The target was a bacterial YopX protein domain-containing protein. Its binding site lay across a set of β-strands and the adjoining loops, where aromatic side chains were interspersed with amides and acidic groups.

Target sequence: MMIKDILGNYSIIGTNQNESDETYNGTLSLSLDEKNRIIAKWLINKSQEQFGVGFFKENILVINFNYVGDENNTYFGTVVYKCFTKDILEGFWSEEYGNPQFLGSENCFRIKDKKELPS

Starting nanobody (VHH) sequence: EVQVVESGGGLVQPGGSLRLSCAASGFSPSDPPPDVAWYRQAPGNQHERVAIIYGNGKINYPDSVKGRFTISRDNAKNTGYLQMNSLKSEDTAVYYCARILTELREGLKYTYWGQGTQVTVSS

Predicted complex (target, then binder):
Amino acid sequence: MMIKDILGNYSIIGTNQNESDETYNGTLSLSLDEKNRIIAKWLINKSQEQFGVGFFKENILVINFNYVGDENNTYFGTVVYKCFTKDILEGFWSEEYGNPQFLGSENCFRIKDKKELPS
Amino acid sequence: EVQVVESGGGLVQPGGSLRLSCAASGFSPSDPPPDVAWYRQAPGNQHERVAIIYGNGKINYPDSVKGRFTISRDNAKNTGYLQMNSLKSEDTAVYYCARILTELREGLKYTYWGQGTQVTVSS
């Protein structure tokens, strides 16, 4: 699988870095910058924007992400996706200040563009 | 069930010092350490935050107490502290501890309050 195969937009469903079974939803956009770095942008629960830079090797996508909370406090973490197919990414993540004995989860499902459905 | 209990309030003279404690229990061991925040409210006033230490260790104070108050925590004991030095009559208030659990990535917050401890600065 090539890096170009995983670019695009995904719906996401994840769980937090704890023992809770509660889920969160959102979107993930994967693109390349001018130096061919993977750029990730998330929107979580329709309000929380997050950003990341990553790399892809052997169907493994690793992204270092961050987001800004209260009083410009920046939070950092890492997510690793297994790129099961070009349409399905299965991932786990950890934030720097989360409990390191637990991992969050995040599964991504490619959003099909309407213009990819010709009549 | 989460419980938050403040202690250490009392009567002191101007220029004196007090150390408040904020003991907490009932948080899941799978959660990150909750933030520790101290608020105060005097009669007839809005409450104000006088210190916060976030889970990532960042600390903030308003100008009214900066340089005089120091927040700290001991995560192994689930206890936060507020060292209050150079106390003034205007610091007289009920002081409340808040423990704030943030759902990581999502940013949802759950705040747990103590019942308050009275600090009185009077000659």

All structures and outcomes described here were predicted by computation, and none was measured in an experiment. Residues are numbered sequentially along each chain, not by an antibody scheme.

In the starting model, the binder's CDR1 loop met target N18, E19, N99 and F102, while CDR2 faced target E71, N73 and Y97. CDR3 lay against target Y24, F65, W93 and their polar neighbours. Each round applied mutations to the running best, initially the starting nanobody, and compared the variant with it.

## Round 1: E106I

E106I, in CDR3, left predicted binding essentially unchanged. The binder's glutamate had hydrogen-bonded to target N16 and N45 while resting against Y24. Isoleucine gave up those bonds, kept the contact with target Y24 and added one with I44. Nonpolar contact may have compensated for the polar losses, but the mutation was not kept.

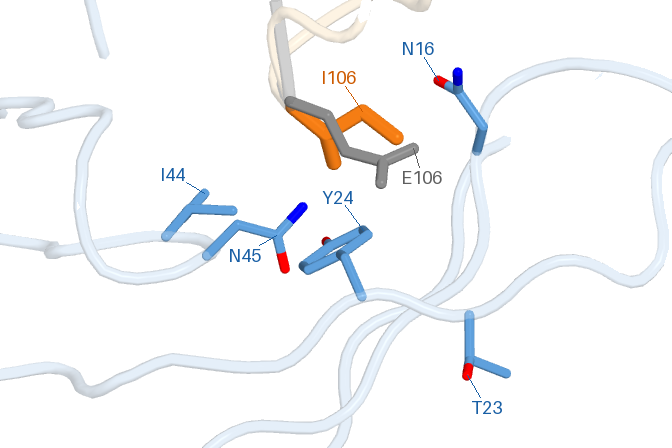
E106I near target N16, Y24, I44 and N45, with the old side chain in gray, the new one in orange and target residues in blue. Only one of the repeated predictions is pictured each time, with dashes for its possible hydrogen bonds; the text counts only contacts that most of the models share.

## Round 2: E106R

The charge reversal E106R ranked about level with the starting design, which remained the running best. Arginine only grazed target Y24, N45 and nearby residues, without reproducing the glutamate's hydrogen bonds. This suggested that neither those bonds nor the negative charge contributed much overall.

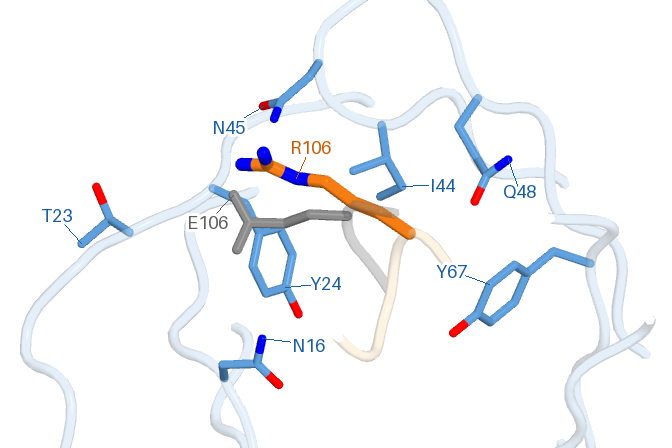
E106R with target N16, Y24, N45, Q48 and Y67.

## Round 3: G55I

G55I, in CDR2, outperformed the running best in silico by a wide margin and replaced it. Glycine had scarcely reached target Y97, whereas isoleucine packed against it. Binder Y54 also gained contact with target E71, although the backbone of binder N56 lost its hydrogen bond to Y97. Covering an aromatic residue with a branched hydrocarbon shields nonpolar surface from water, the likely source of the gain.

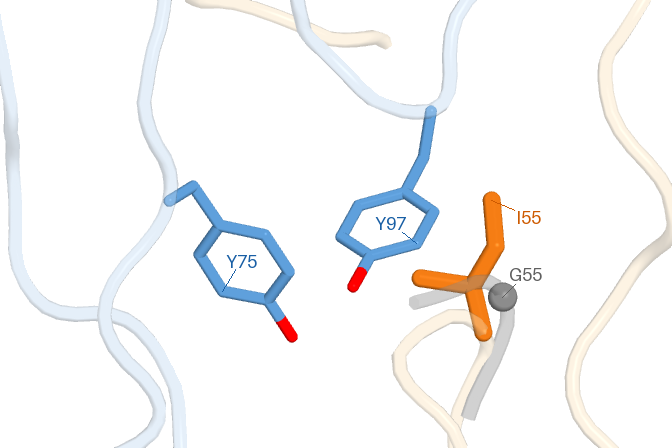
G55I beside target Y75 and Y97.

## Round 4: K109G

Predicted binding was greatly reduced by K109G, in CDR3, and lysine was retained. Its salt bridge to target D70 gave way to a backbone hydrogen bond. The binder also shifted, and its Y54, K58 and N60 lost their hydrogen bonds to target E71. Losing the charge pair, perhaps together with glycine's flexibility, appeared to unsettle the interface well beyond the mutated loop.

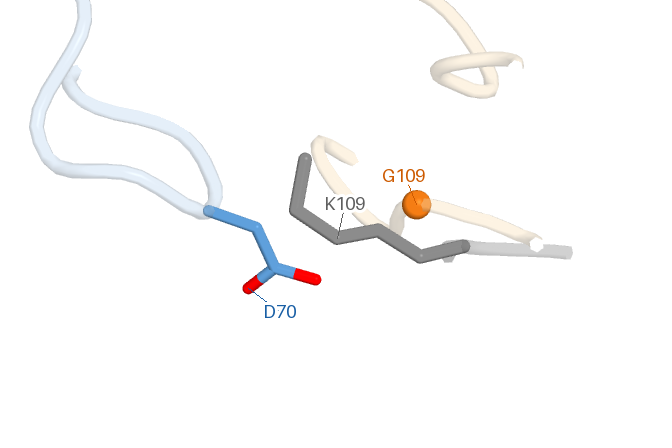
K109G beside target D70.

## Round 5: Y54H+L104S

Y54H+L104S ranked far worse and was discarded. In CDR2, Y54 had hydrogen-bonded to target E71 and lain against E71 and N73. In CDR3, L104 had packed against target W93 and E95, with its backbone bonded to N16. The variant could not be placed reliably on the target, so its contacts were unknown. A small, polar serine would probably cover tryptophan poorly, but the effects of the two mutations could not be separated.

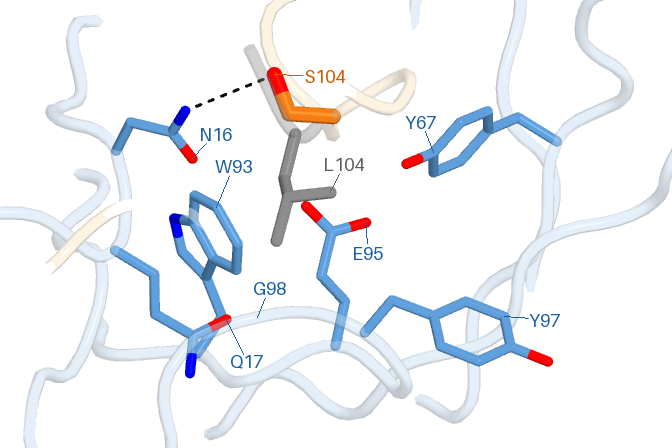
L104S with target N16, Q17, W93 and E95.

## Round 6: N60Y+E106R

N60Y+E106R made no appreciable difference by the score, and neither mutation was carried forward. At CDR2 position 60, tyrosine exchanged a hydrogen bond to target E71 for packing against it. Binder R106 stayed against target Y24, this time forming a salt bridge with E22 and a hydrogen bond to the T23 backbone. Binder K58 lost its bond to the target E71 backbone, so gains and losses may have balanced.

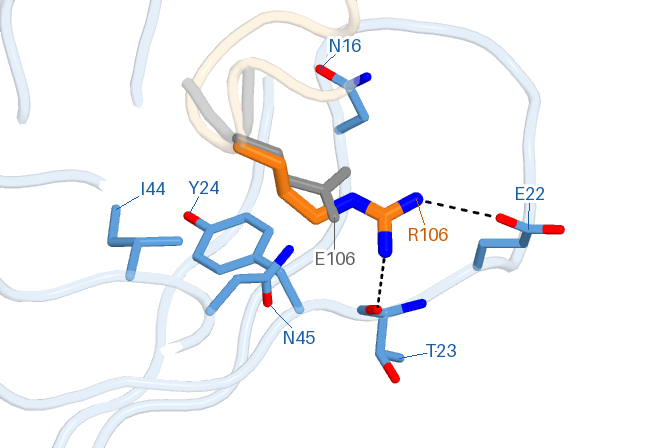
E106R with target E22, T23 and Y24.

## Round 7: R105Y+L108F

The CDR3 pair R105Y+L108F was far inferior by the score and was dropped. Binder R105 had nestled against target I44, Q50, F65 and W93, hydrogen-bonded to Q50 and formed a salt bridge with the target's own E106. Its backbone had also bonded to target Q50, Y67 and E95. Binder L108 had merely brushed target N45.

No dependable model of the new complex emerged. Tyrosine lacks arginine's charge and flexibility, making position 105 a plausible cause, although neither mutation was tested alone.

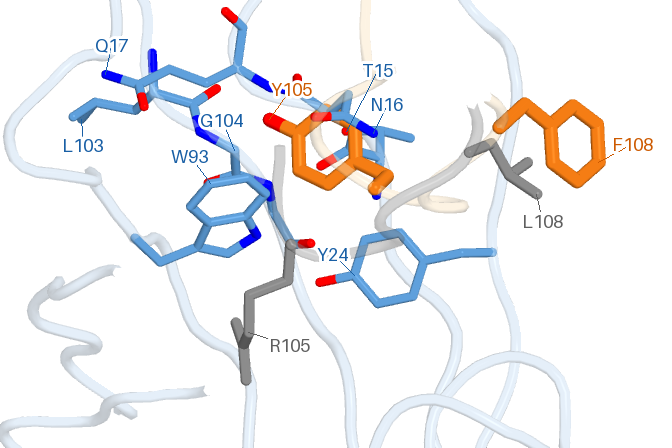
R105Y+L108F superimposed on the earlier design's pose, with target N16, Q17, Y24 and W93.

## Round 8: Y54I+T102R

With Y54I+T102R, predicted binding improved, and both mutations entered the running best. Binder I54 kept the tyrosine's packing against target E71 and N73 but lost its hydrogen bond, while nearby binder I52 gained contact with E71.

In CDR3, T102 had made no lasting contact. Arginine reached target E95 to form a salt bridge, hydrogen-bonded to Y67 and Y75, and lay against Y75. A long cationic side chain suits such an acidic and aromatic patch, although the gain could be assigned only to the pair.

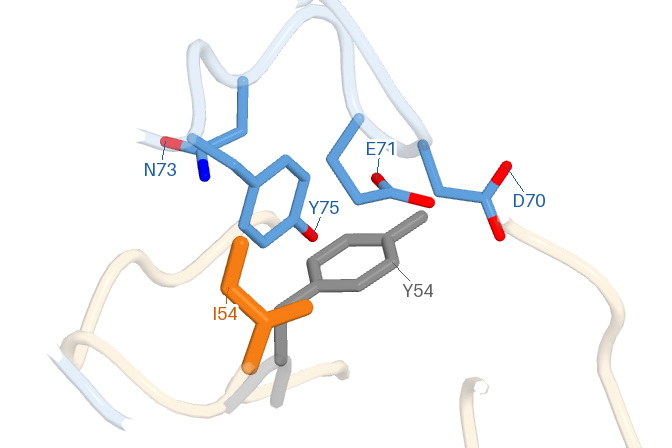
Y54I with target D70, E71, N73 and Y75.

## Round 9: N56F

N56F, in CDR2, underperformed severely in silico and was rejected. Asparagine had hydrogen-bonded to target N73 and touched Y97. Phenylalanine contacted target N73, Y75 and Y97 but could not supply that bond. The position seemed to prefer a compact polar group to a bulky nonpolar one, even though the latter made broader contact.

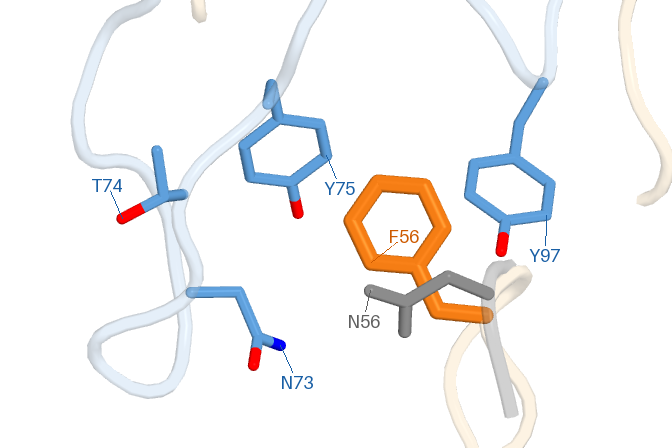
N56F with target N73, Y75 and Y97.

## Round 10: D31Q

D31Q, in CDR1, ranked much the same as the running best and was not adopted. Aspartate had hydrogen-bonded to target N18, which the longer, neutral glutamine only skimmed. That bond was apparently dispensable, as can happen when water offers polar groups an equally good partner.

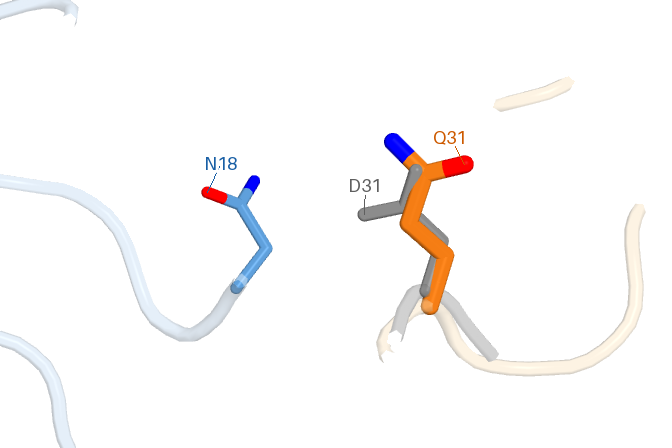
D31Q beside target N18.

## Round 11: E106K

Predicted binding was effectively unchanged by E106K, so glutamate stayed. Lysine lay against target N16 and Y24 and bonded to N45 through its backbone. Nearby, the backbone of binder L104 exchanged its hydrogen bond to target N16 for one to Y67. The loop seemed able to accommodate either charge through local adjustments.

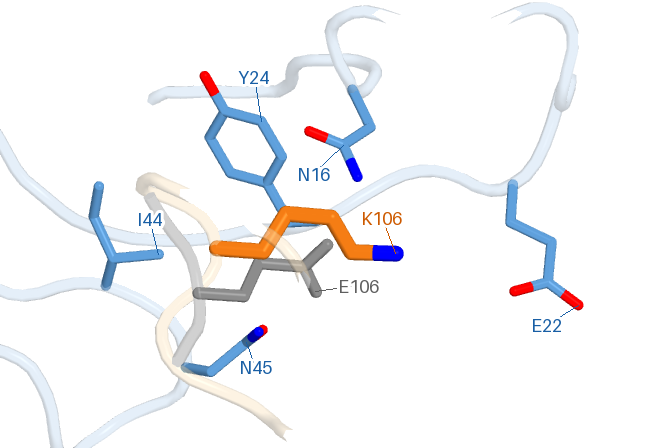
E106K with target N16, Y24 and N45.

## Round 12: I54K+N56I

The CDR2 pair I54K+N56I ranked far below the running best and was set aside. Binder K54 kept contact with target N73 and traded packing against E71 for a salt bridge with D70. Binder I56, like phenylalanine before it, touched target N73, Y75 and Y97 without the asparagine's hydrogen bond.

Binder I52 and K58 also lost interactions with target E71, and binder D35 came close to the similarly charged target D70. Together, these changes may have outweighed the new salt bridge.

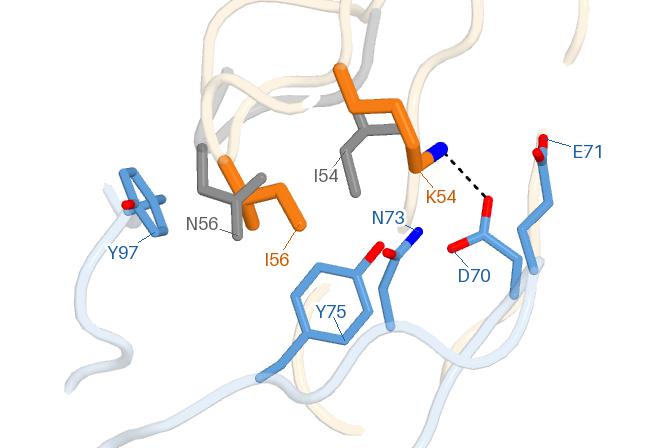
I54K+N56I with target D70, E71, N73, Y75 and Y97.

## Round 13: S30P+I55T

S30P+I55T sharply reduced predicted binding and was not kept. In CDR1, S30 had fitted against target N18, E19 and F102 and hydrogen-bonded to the E19 backbone. Proline made no persistent contact, and the flanking binder residues P29 and D31 lost their bonds to target N99 and N18, respectively. In CDR2, threonine hardly reached target Y97, which isoleucine had covered. Both loops lost contact, and either loss could have mattered.

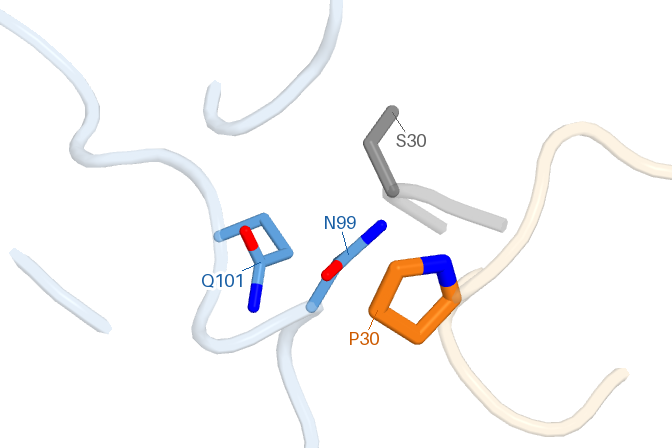
S30P with target N99 and Q101, the earlier binder superimposed on the new pose.

## Round 14: E106Q

E106Q was comparable by the score, leaving the running best as it was. Glutamine preserved the contact with target Y24 and the hydrogen bond to N45, but not the bond to N16. This neutral counterpart of glutamate gave further evidence that binder position 106 did not need a charge.

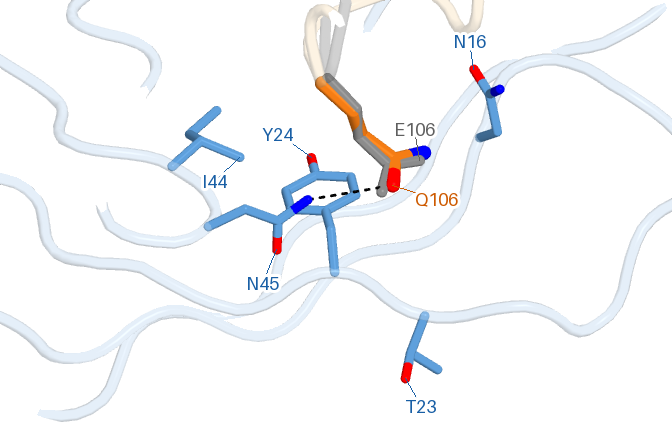
E106Q with target N16, Y24 and N45.

## Round 15: E103I

E103I, in CDR3, was superior by the score and became the running best. Both side chains made only glancing contact with target N16, and binder E106 gained a backbone hydrogen bond to target N45. The direct contacts did not explain the improvement. Binder E103 had been near target E22 in the starting model, so relief of charge repulsion was one possibility, and a better-seated loop was another.

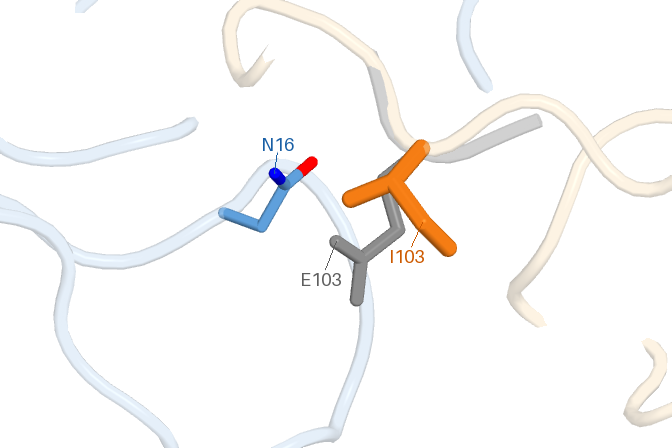
E103I beside target N16.

## Round 16: E106P

E106P ranked far worse and was rejected. Proline retained contact with target Y24 and the backbone bond to N45, but lacked the glutamate's side-chain bonds. Binder L104 lost interactions with target N16 and Q17, and binder R102 no longer packed against target Y75. Because other substitutions had shed the side-chain bonds harmlessly, proline's constraint on the loop backbone was the more likely cause.

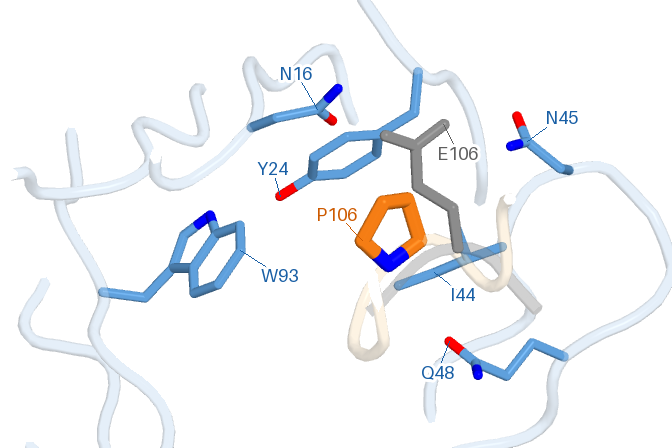
E106P with target N16, Y24, N45 and Q48.

## Round 17: E106Y

E106Y underperformed the running best in silico, and glutamate again stayed. Tyrosine rested against target Y24 and I44 without bonding to N16 or N45, much as isoleucine had done at no cost. Binder L104 lost its backbone bond to target N16, but that loss had been tolerated with E106K and E106Q. The contacts thus offered no clear explanation, although the bulky ring may have fitted poorly in a loop that now carried I103.

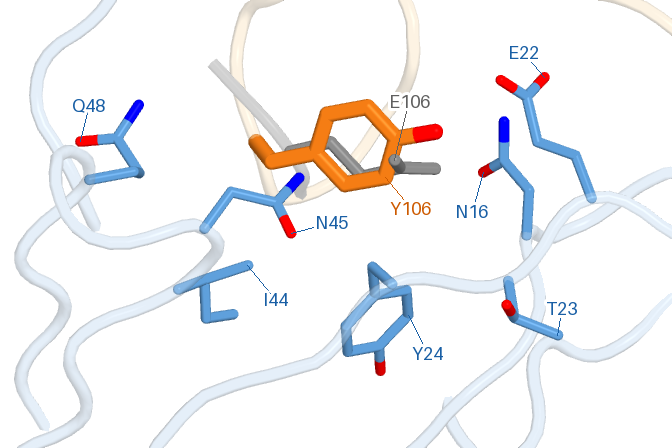
E106Y with target N16, Y24, I44 and N45.

## Round 18: K58R

K58R, in CDR2, was inferior by the score and was not adopted. Lysine had hydrogen-bonded to the backbone of target E71 and lain along N73, whereas arginine only brushed target E71, N72 and N73. Binder S28 also lost a bond to target E19. Since the charge was conserved, the position probably depended on lysine's shape and the placement of its amino group.

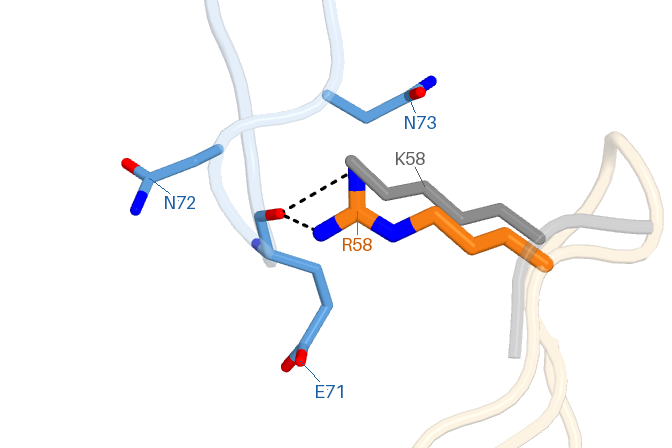
K58R with target E71, N72 and N73.

## The final design and its interface

The best design overall came from round 15 and carried Y54I+G55I+T102R+E103I. It ranked far better than the starting nanobody, and its interface was predicted with confidence.

Final sequence: EVQVVESGGGLVQPGGSLRLSCAASGFSPSDPPPDVAWYRQAPGNQHERVAIIIINGKINYPDSVKGRFTISRDNAKNTGYLQMNSLKSEDTAVYYCARILRILREGLKYTYWGQGTQVTVSS

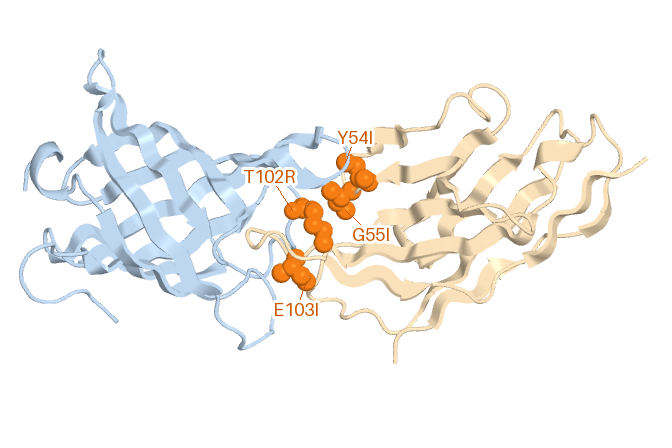
The whole final complex, with the target in pale blue, the binder in pale orange and the side chains that differ from the start as orange spheres.

The predictions favored a binder that met the target's aromatic residues with aliphatic side chains and its acidic residues with well-placed positive charges. The clearest single-mutation evidence supported binder I55 against target Y97 and binder K109 opposite target D70. In CDR3, the models also placed L104 and R105 against target W93, with R105 paired to target E106 and R102 to target E95. These residues, like binder I54 against target N73 and the small, polar binder S30 beside target E19, were tested only in combinations.

In CDR2, the predictions favored a compact polar N56 and lysine at position 58 for hydrogen bonding to the target's E71–N73 segment. Isoleucine was preferred to glutamate at binder position 103, while position 31 tolerated glutamine and position 106 accepted charged, amide or aliphatic side chains. The binder changes to avoid were proline or tyrosine at 106, glycine at 55 or 109, a bulky nonpolar group at 56 and arginine at 58.